# Mutating a nanobody against a MafI family immunity protein

The target was a MafI family immunity protein from Actinomycetes.

Target sequence: MDAVEYTAEIKELLEESLISTPSVAVDVRDLLVAGEFSLAFDTMCSWIYEDELPISSDFYERLVRLSEDLGSHDLITLMHELVTG

Starting nanobody, numbered sequentially along the chain: QVQLVESGGGLVQAGGSLRLSCAASGSISSKYEFGWYRQAPGKQRELVATIFGFGIISYADSVKGRFTISRDNAKNTVYLQMNSLKPEDTAVYYCRHMELEGGTSEEYWGQGTQVTVSS

The two are predicted to dock like this:
């Protein structure tokens, strides 16, 4: 994936997530603008996990795929417990 | 209510090290984010490192391998160990804590500590 593809995928995941707090969403988007894709991915996933927000199996699969490029394998493994449906 | 006080900044030669501290007053939940940000003159403030409640840590690409964030929950203190410092690390460094309360974020910033790296 290139920078445009990371930005689009992370933005899509953010919009589909149950993250409802504007300042968290702004933080993630600011990191994408700065080209910090790994940090943006980690930040989004960390807030999802910290708030124990449910995610679909499709959402989780997309996180797993992104983690192959962006890292955070331990966090993504933990997030499996949030999957519903 | 959380209040943050940074310390440990100063003047250092390139290749040197500094350790920043961020002491938090008040209760700190293990569910909350601490981050170090920096702002150089004429530049936008940027995130440097974060630590979340259960120990998940992330770094900006520009500092990976050189900076280490850590947390001492007993002292309500977050640290930033900065090694192999470069002139481009020169900035005011801010500690930030963000927590969520009833779907509303509360954001706390320290006053900042100056780090100057001479060539």
């Amino acid at each position: 994936m290139d920078a445009v593809e990371y930005t689009a995928e992370i933005k899509e995941l953010l919009e589909e997530s149950l993250i409802s707090t504007p300042s968290v969403a702004v933080d993630v988007r600011d990191l994408l603008v700065a080209g910090e894709f790994s940090l943006a991915f980690d930040t989004m996933c960390s807030w999802i996990y910290e708030d124990e927000l449910p995610i679909s199996s499709d959402f989780y699969e997309r996180l797993v795929r992104l983690s192959e490029d962006l890292g955070s394998h331990d966090l993504i493994t933990l997030m499996h417990e949030l999957v519903t449906g | 209510q959380v209040q943050l006080v940074e310390s440990g900044g100063g003047l250092v030669q390139a290749g040197g090290s500094l350790r920043l501290s961020c002491a938090a007053s008040g209760s700190i939940s293990s569910k909350y984010e601490f981050g170090w940000y920096r702002q150089a003159p004429g530049k936008q403030r940027e995130l440097v490192a974060t630590i979340f409640g259960f120990g998940i840590i992330s770094y900006a690409d520009s500092v990976k391998g050189r900076f280490t964030i850590s947390r001492d929950n007993a002292k309500n203190t977050v640290y930033l160990q900065m090694n192999s410092l470069k002139p481009e690390d020169t900035a005011v460094y801010y500690c930030r804590h963000m927590e969520l309360e009833g779907g509303t974020s509360e954001e706390y910033w320290g006053q900042g500590t100056q780090v100057t790296v001479s060539s």

Every structure and effect described here was computed, not measured.

## S58E

Introduced into the starting design, our first incumbent, S58E produced a large predicted loss in binding. Ser58, in the binder's CDR2, had hydrogen-bonded to the target's Asp42. The variant could not be placed reliably, probably because glutamate brought extra length and a negative charge up against that aspartate.

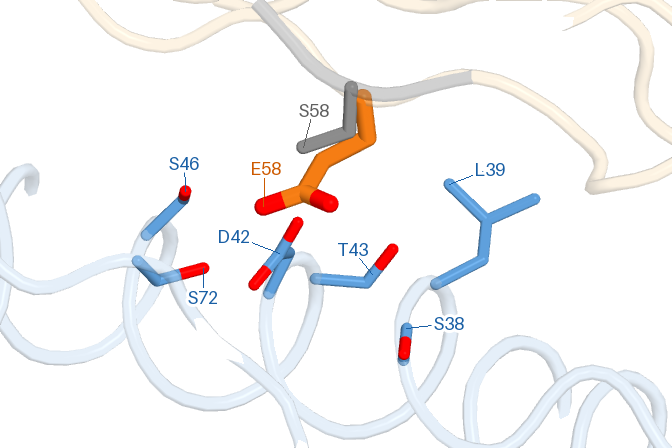
S58E overlaid on the earlier pose near the target's Asp42, with the old side chain gray, the new one orange and target residues blue. Only one of the repeated predictions is pictured each time, with dashes for its possible hydrogen bonds; some don't hold up in repeat predictions, and the text doesn't count them.

## Y59H/M98V

The Y59H/M98V variant's predicted affinity was far below the incumbent's, and its position on the target was uncertain. The binder's Tyr59 (CDR2) had only grazed the target's Leu39, whereas Met98 (CDR3) lay against the target's Ser23, Val24 and Trp47. Valine may have been too short to cover that patch, though either mutation could be responsible.

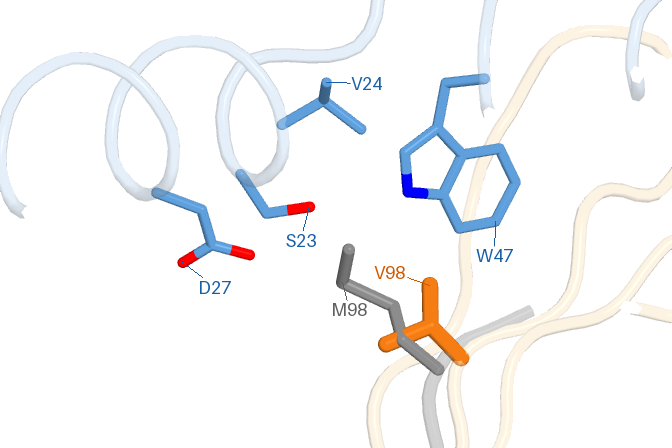
M98V beside the target's Ser23, Val24 and Trp47.

## Y32L

In the Y32L variant, the binder's modelled hold was much weaker, with no dependable complex. Tyr32, in CDR1, had merely brushed the target's Glu50, so the contacts do not explain the loss. Perhaps the ring supported the binder's own loop.

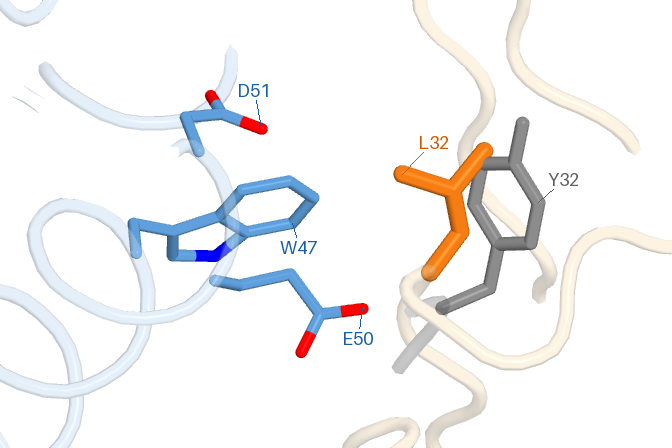
Y32L near the target's Trp47, Glu50 and Asp51.

## F52S

With F52S, the expected result was a severe loss of binding. The binder's Phe52 (CDR2) had rested against the target's Ser46, Trp47 and Glu50. No convincing complex formed with serine, suggesting that a small polar group could not replace the ring's broad contact with this helix.

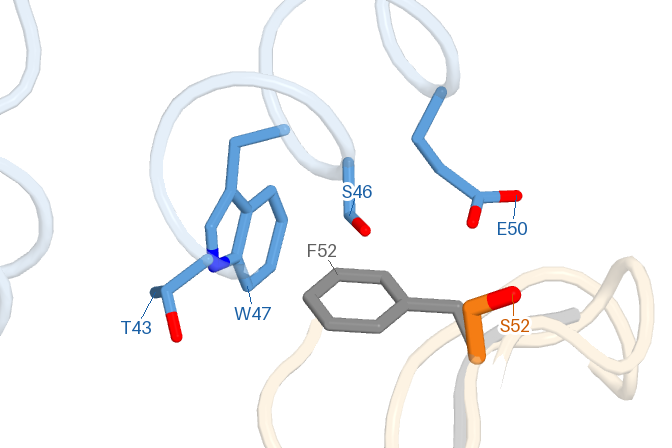
F52S overlaid on the earlier pose by the target's Ser46, Trp47 and Glu50.

## R96N/M98W/S105N

Introducing R96N/M98W/S105N into CDR3 produced a steep predicted drop in binding and left the pose unresolved. The binder's Arg96 had formed a salt bridge with the target's Asp27, Met98 had covered the target's Val24 and Trp47, and Ser105 had hydrogen-bonded to the target's Ser23. Losing the charge pair is a plausible cause, but the two enlarged side chains may also have fitted poorly.

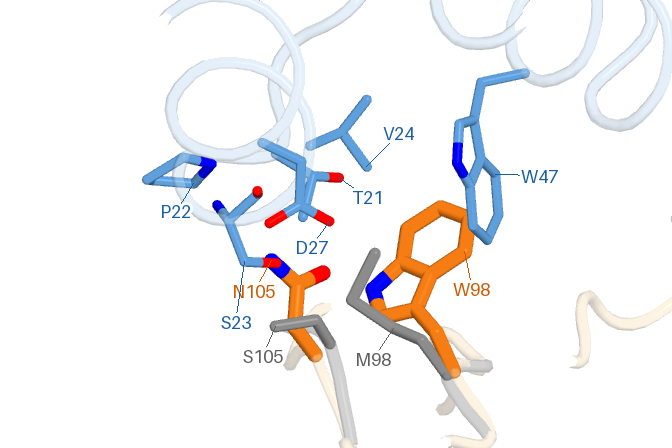
M98W and S105N overlaid on the earlier pose near the target's Ser23, Val24 and Trp47.

## K31Y/L100K

Computed affinity for K31Y/L100K was much lower than the incumbent's, and no trustworthy pose emerged. The binder's Lys31 (CDR1) had lain against the target's Glu50, and Leu100 (CDR3) against the target's Thr21 and Trp47. The pair removed a positive charge from an acidic neighborhood and put one on a largely nonpolar contact, either of which could have hurt.

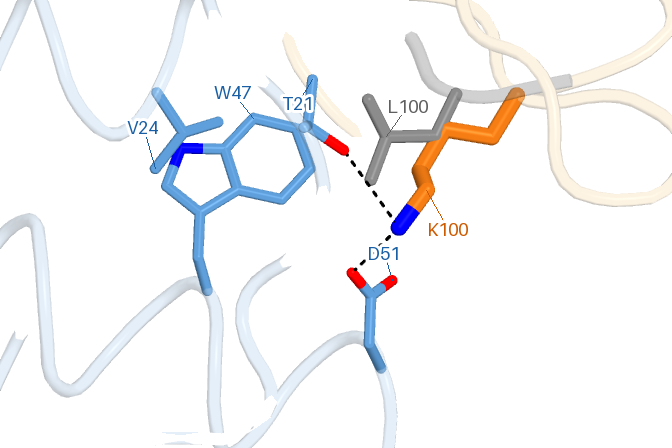
L100K near the target's Thr21, Val24 and Trp47.

## E33R/F52G

In the E33R/F52G variant, the predicted grip was far weaker and the placement uncertain. The binder's Glu33 (CDR1) had touched the target's Trp47 and sat near the like-charged Asp27, so arginine looked chemically reasonable. Any benefit may have been masked by glycine stripping away the binder's Phe52 ring.

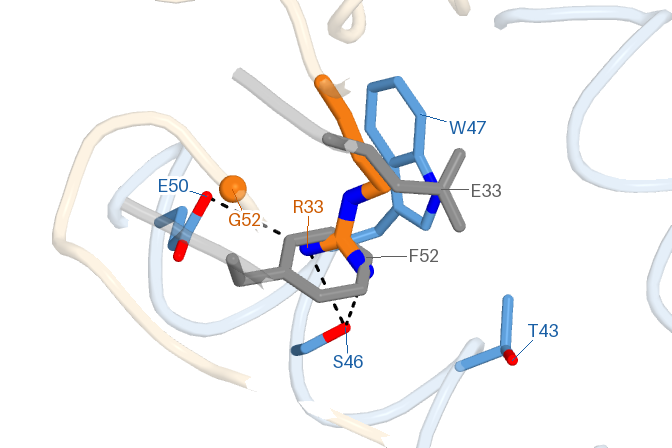
E33R and F52G by the target's Ser46, Trp47 and Glu50.

## G53S

With G53S, the predicted result was an improvement in binding. Gly53, in CDR2, had hydrogen-bonded to the target's Glu50 through its backbone. Serine also bonded to Glu50, and its small hydroxyl, a natural partner for a carboxylate, probably suited the site better. This design became the incumbent.

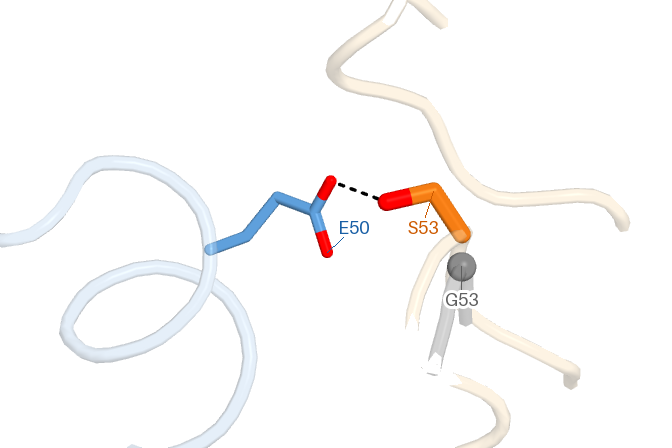
G53S beside the target's Glu50.

## I56Y/M98F

Added to the new incumbent, I56Y/M98F produced a predicted gain in binding. In CDR2, Ile56 had contacted the target's Leu75, and tyrosine kept that contact while reaching the target's Asp42 and hydrogen-bonding to its Ser72. In CDR3, Phe98 touched the target's Ser23 as well as Val24 and Trp47, which methionine had covered in the incumbent.

The binder's Leu100 lost a contact with the target's Asp51, but the broader coverage by the rings apparently outweighed it. Both mutations were carried forward, their separate contributions unknown.

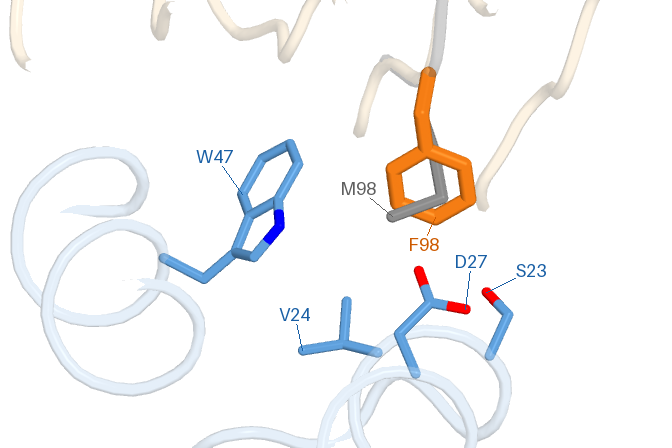
M98F against the target's Ser23, Val24 and Trp47.

## S30D/F52T/S53R

The S30D/F52T/S53R variant's modelled affinity fell far short of the incumbent's, with no credible pose. The binder's Ser30 (CDR1) had skimmed the target's Glu50, so aspartate risked repulsion. Threonine removed the binder's ring from the target's Ser46 and Trp47, while arginine replaced Glu50's compact serine partner with a much longer one. Any of these could have contributed.

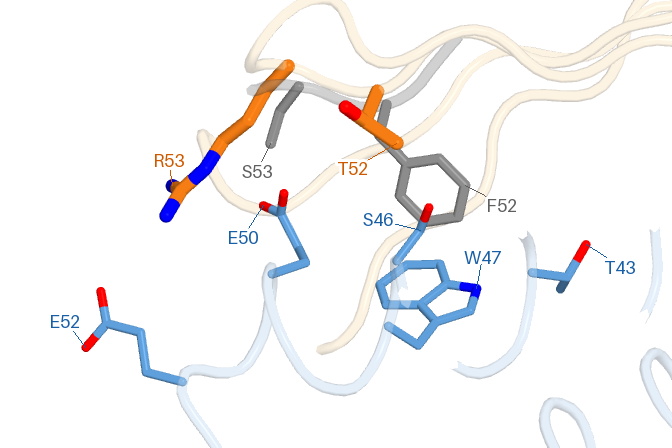
F52T and S53R overlaid on the earlier pose near the target's Ser46, Trp47 and Glu50.

## K31G/Y56W/R96S

In the K31G/Y56W/R96S variant, the computed hold was drastically weaker and the binder had no reliable position. In the incumbent, Lys31 and Arg96 formed salt bridges with the target's Asp51 and Asp27, respectively, and Tyr56 hydrogen-bonded to the target's Ser72. Removing both charges and the hydroxyl likely cost too much polar anchoring.

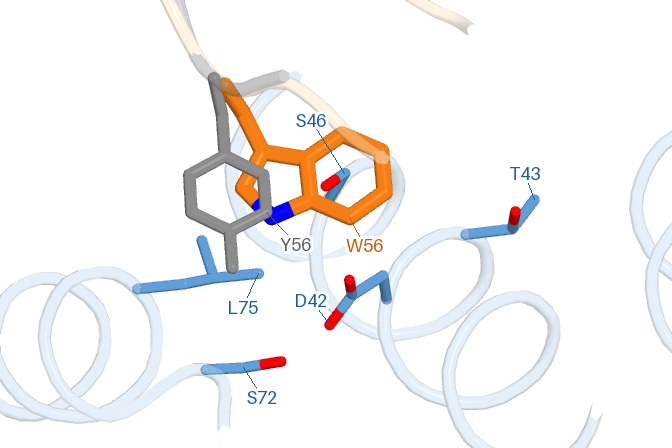
Y56W overlaid on the earlier pose by the target's Asp42, Ser72 and Leu75.

## F54S/T104L

With F54S/T104L, the expected result was a loss of binding. The binder's Phe54 (CDR2) had spread across the target's Ser46, Tyr49, Glu50 and Leu75. Serine instead hydrogen-bonded to Glu50, and the binder's Phe52 picked up the target's Thr43, but this seemingly did not compensate. Position 104, in CDR3, made no lasting target contact as either residue.

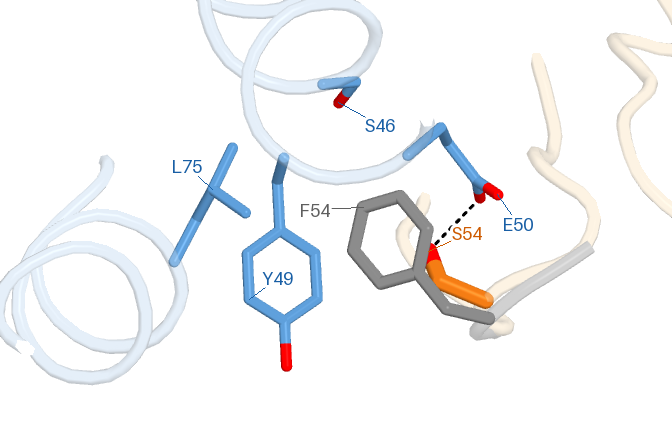
F54S near the target's Ser46, Tyr49, Glu50 and Leu75.

## F54S

Introduced alone, F54S also produced a predicted loss against the incumbent, so it needed no help from T104L. Serine again bonded to the target's Glu50. The binder's Glu33 gained a hydrogen bond to the target's Trp47, while its Lys31 stopped leaning on Glu50. The new hydrogen bonds appeared to be worth less than a ring covering the target's Tyr49 and Leu75.

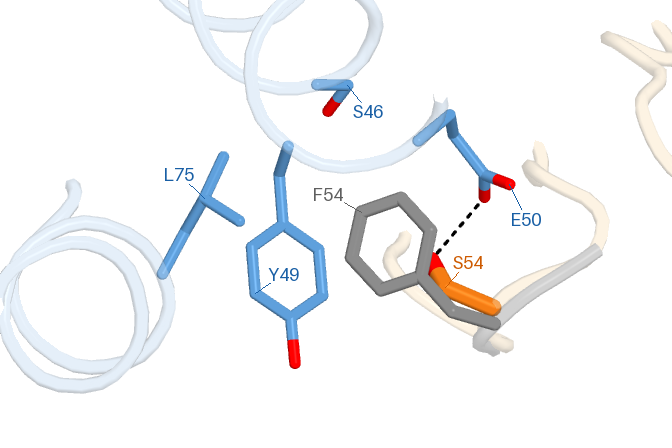
F54S on its own beside the target's Tyr49, Glu50 and Leu75.

## E33P/Y56E

Predicted affinity for E33P/Y56E was far lower than the incumbent's, and the complex was poorly defined. Proline replaced a binder side chain that touched the target's Trp47, and may have distorted CDR1. Glutamate at 56 exchanged the ring lying against the target's Asp42 and Leu75 for a charge that Asp42 would probably repel.

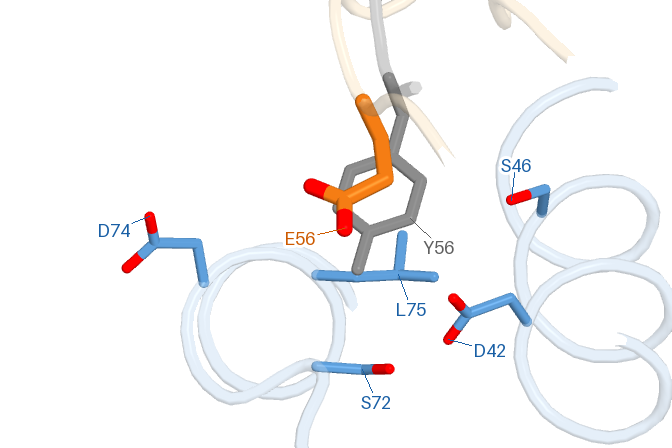
Y56E overlaid on the earlier pose near the target's Asp42, Ser72 and Leu75.

## S29G/L100A/G103V

In the S29G/L100A/G103V variant, the binder's predicted hold was stronger. Position 29, in CDR1, had no persistent target contact before or after. In CDR3, Ala100 kept leucine's contacts with the target's Thr21 and Trp47, and Val103 lightly brushed the target's Ser20, Thr21 and Pro22, where glycine had grazed only Thr21.

The clearer changes involved unmutated binder residues. The backbone of Gly102 now hydrogen-bonded to the target's Ser20 and Thr21, and Glu33 bonded to the target's Trp47. CDR3 may have settled more snugly, though no single mutation can take the credit. All three entered the incumbent.

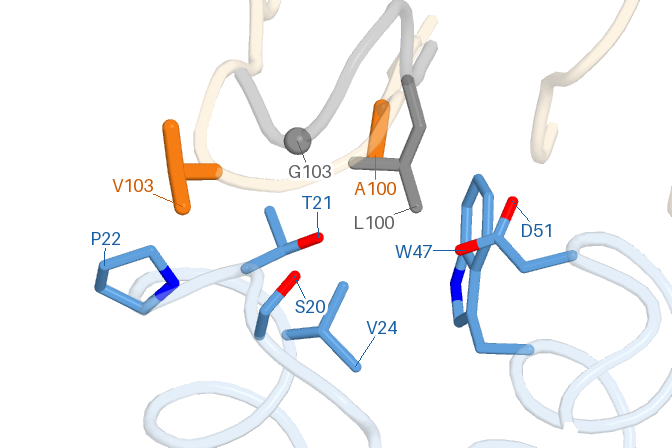
L100A and G103V near the target's Ser20, Thr21, Pro22 and Trp47.

## R96N

With R96N alone, the computed result was a heavy loss of binding. The binder's salt bridge to the target's Asp27 disappeared, asparagine found no steady partner, and the nanobody adopted a different pose. The long, charged arginine probably helped fix the binder's orientation.

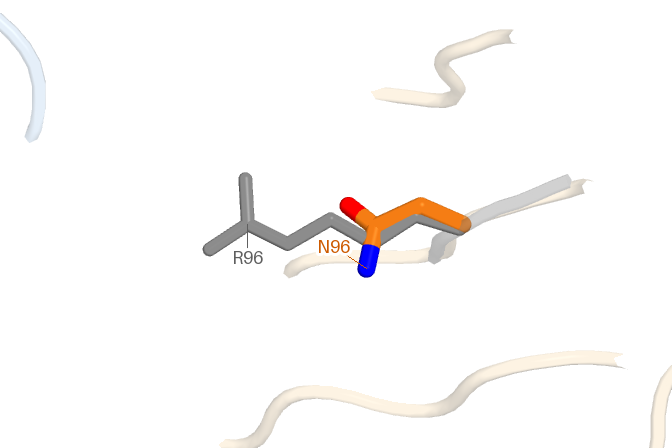
R96N with the old binder overlaid on the new pose, where no target residue is close enough to draw.

## S30K

Introduced into the incumbent, S30K produced essentially no change in predicted binding and was not kept. Like serine, lysine at this CDR1 position only grazed the target's Glu50. An opposite charge apparently added little without a close pairing.

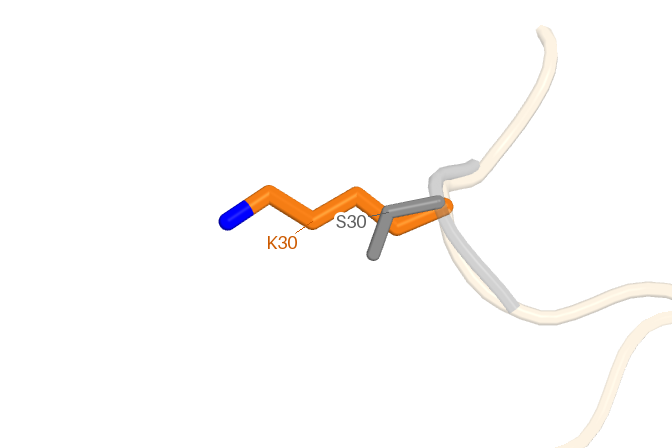
S30K, with no target residue near enough to draw.

## F52S/G102T

The F52S/G102T variant's modelled affinity was far below the incumbent's, with no well-supported pose. Serine again removed the binder's ring from the target's Ser46 and Trp47. Threonine may also have disturbed the CDR3 backbone that bonded to the target's Ser20 and Thr21, but F52S had been very damaging alone, so the effect of G102T stayed unclear.

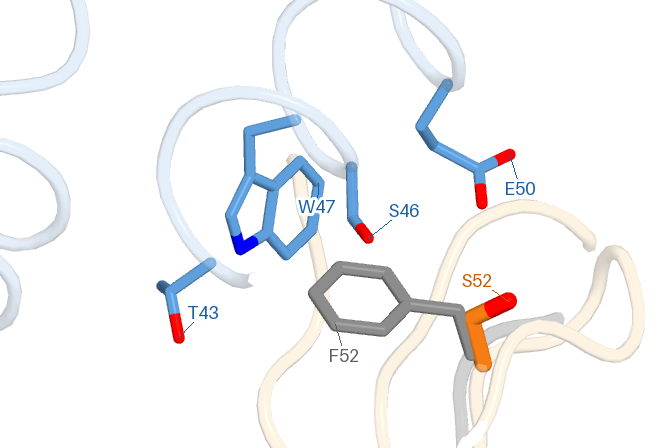
F52S overlaid on the earlier pose beside the target's Ser46 and Trp47.

## What the target wants from a binder

The best design carried S29G/G53S/I56Y/M98F/L100A/G103V. It was predicted to bind far better than the start, with a confidently modelled interface.

Final sequence: QVQLVESGGGLVQAGGSLRLSCAASGSIGSKYEFGWYRQAPGKQRELVATIFSFGYISYADSVKGRFTISRDNAKNTVYLQMNSLKPEDTAVYYCRHFEAEGVTSEEYWGQGTQVTVSS

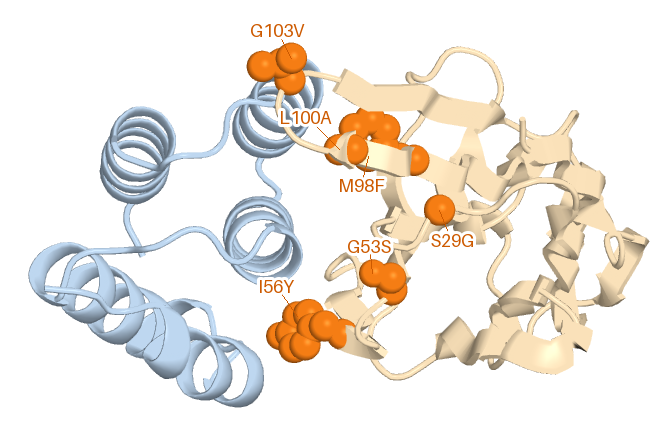
The final complex, with the target pale blue, the binder pale orange and the side chains changed from the start as orange spheres.

The predictions favor aromatic rings over the target's helices. The binder's Phe52 covered the target's Ser46 and Trp47, and its Phe54 covered the target's Tyr49 and Leu75. Serine alone at either position weakened modelled binding. The binder's Tyr56 and Phe98, favored as a pair, extended the coverage to the target's Asp42 and Ser23.

The target's acidic residues appear to want well-placed partners from the binder: Arg96 for Asp27, and small hydroxyls at 53 and 58 for Glu50 and Asp42. The binder's Lys31 also paired with the target's Asp51, though it was never changed alone. In CDR3, the predictions favor an arrangement with a small Ala100 and with the Gly102 backbone bonded to the target's Ser20 and Thr21.

They argue against shrinking the rings at 52 and 54, neutralizing Arg96, or placing an acid near the target's Asp42. They also favor keeping the binder's Tyr32, which mattered despite its faint contact with the target.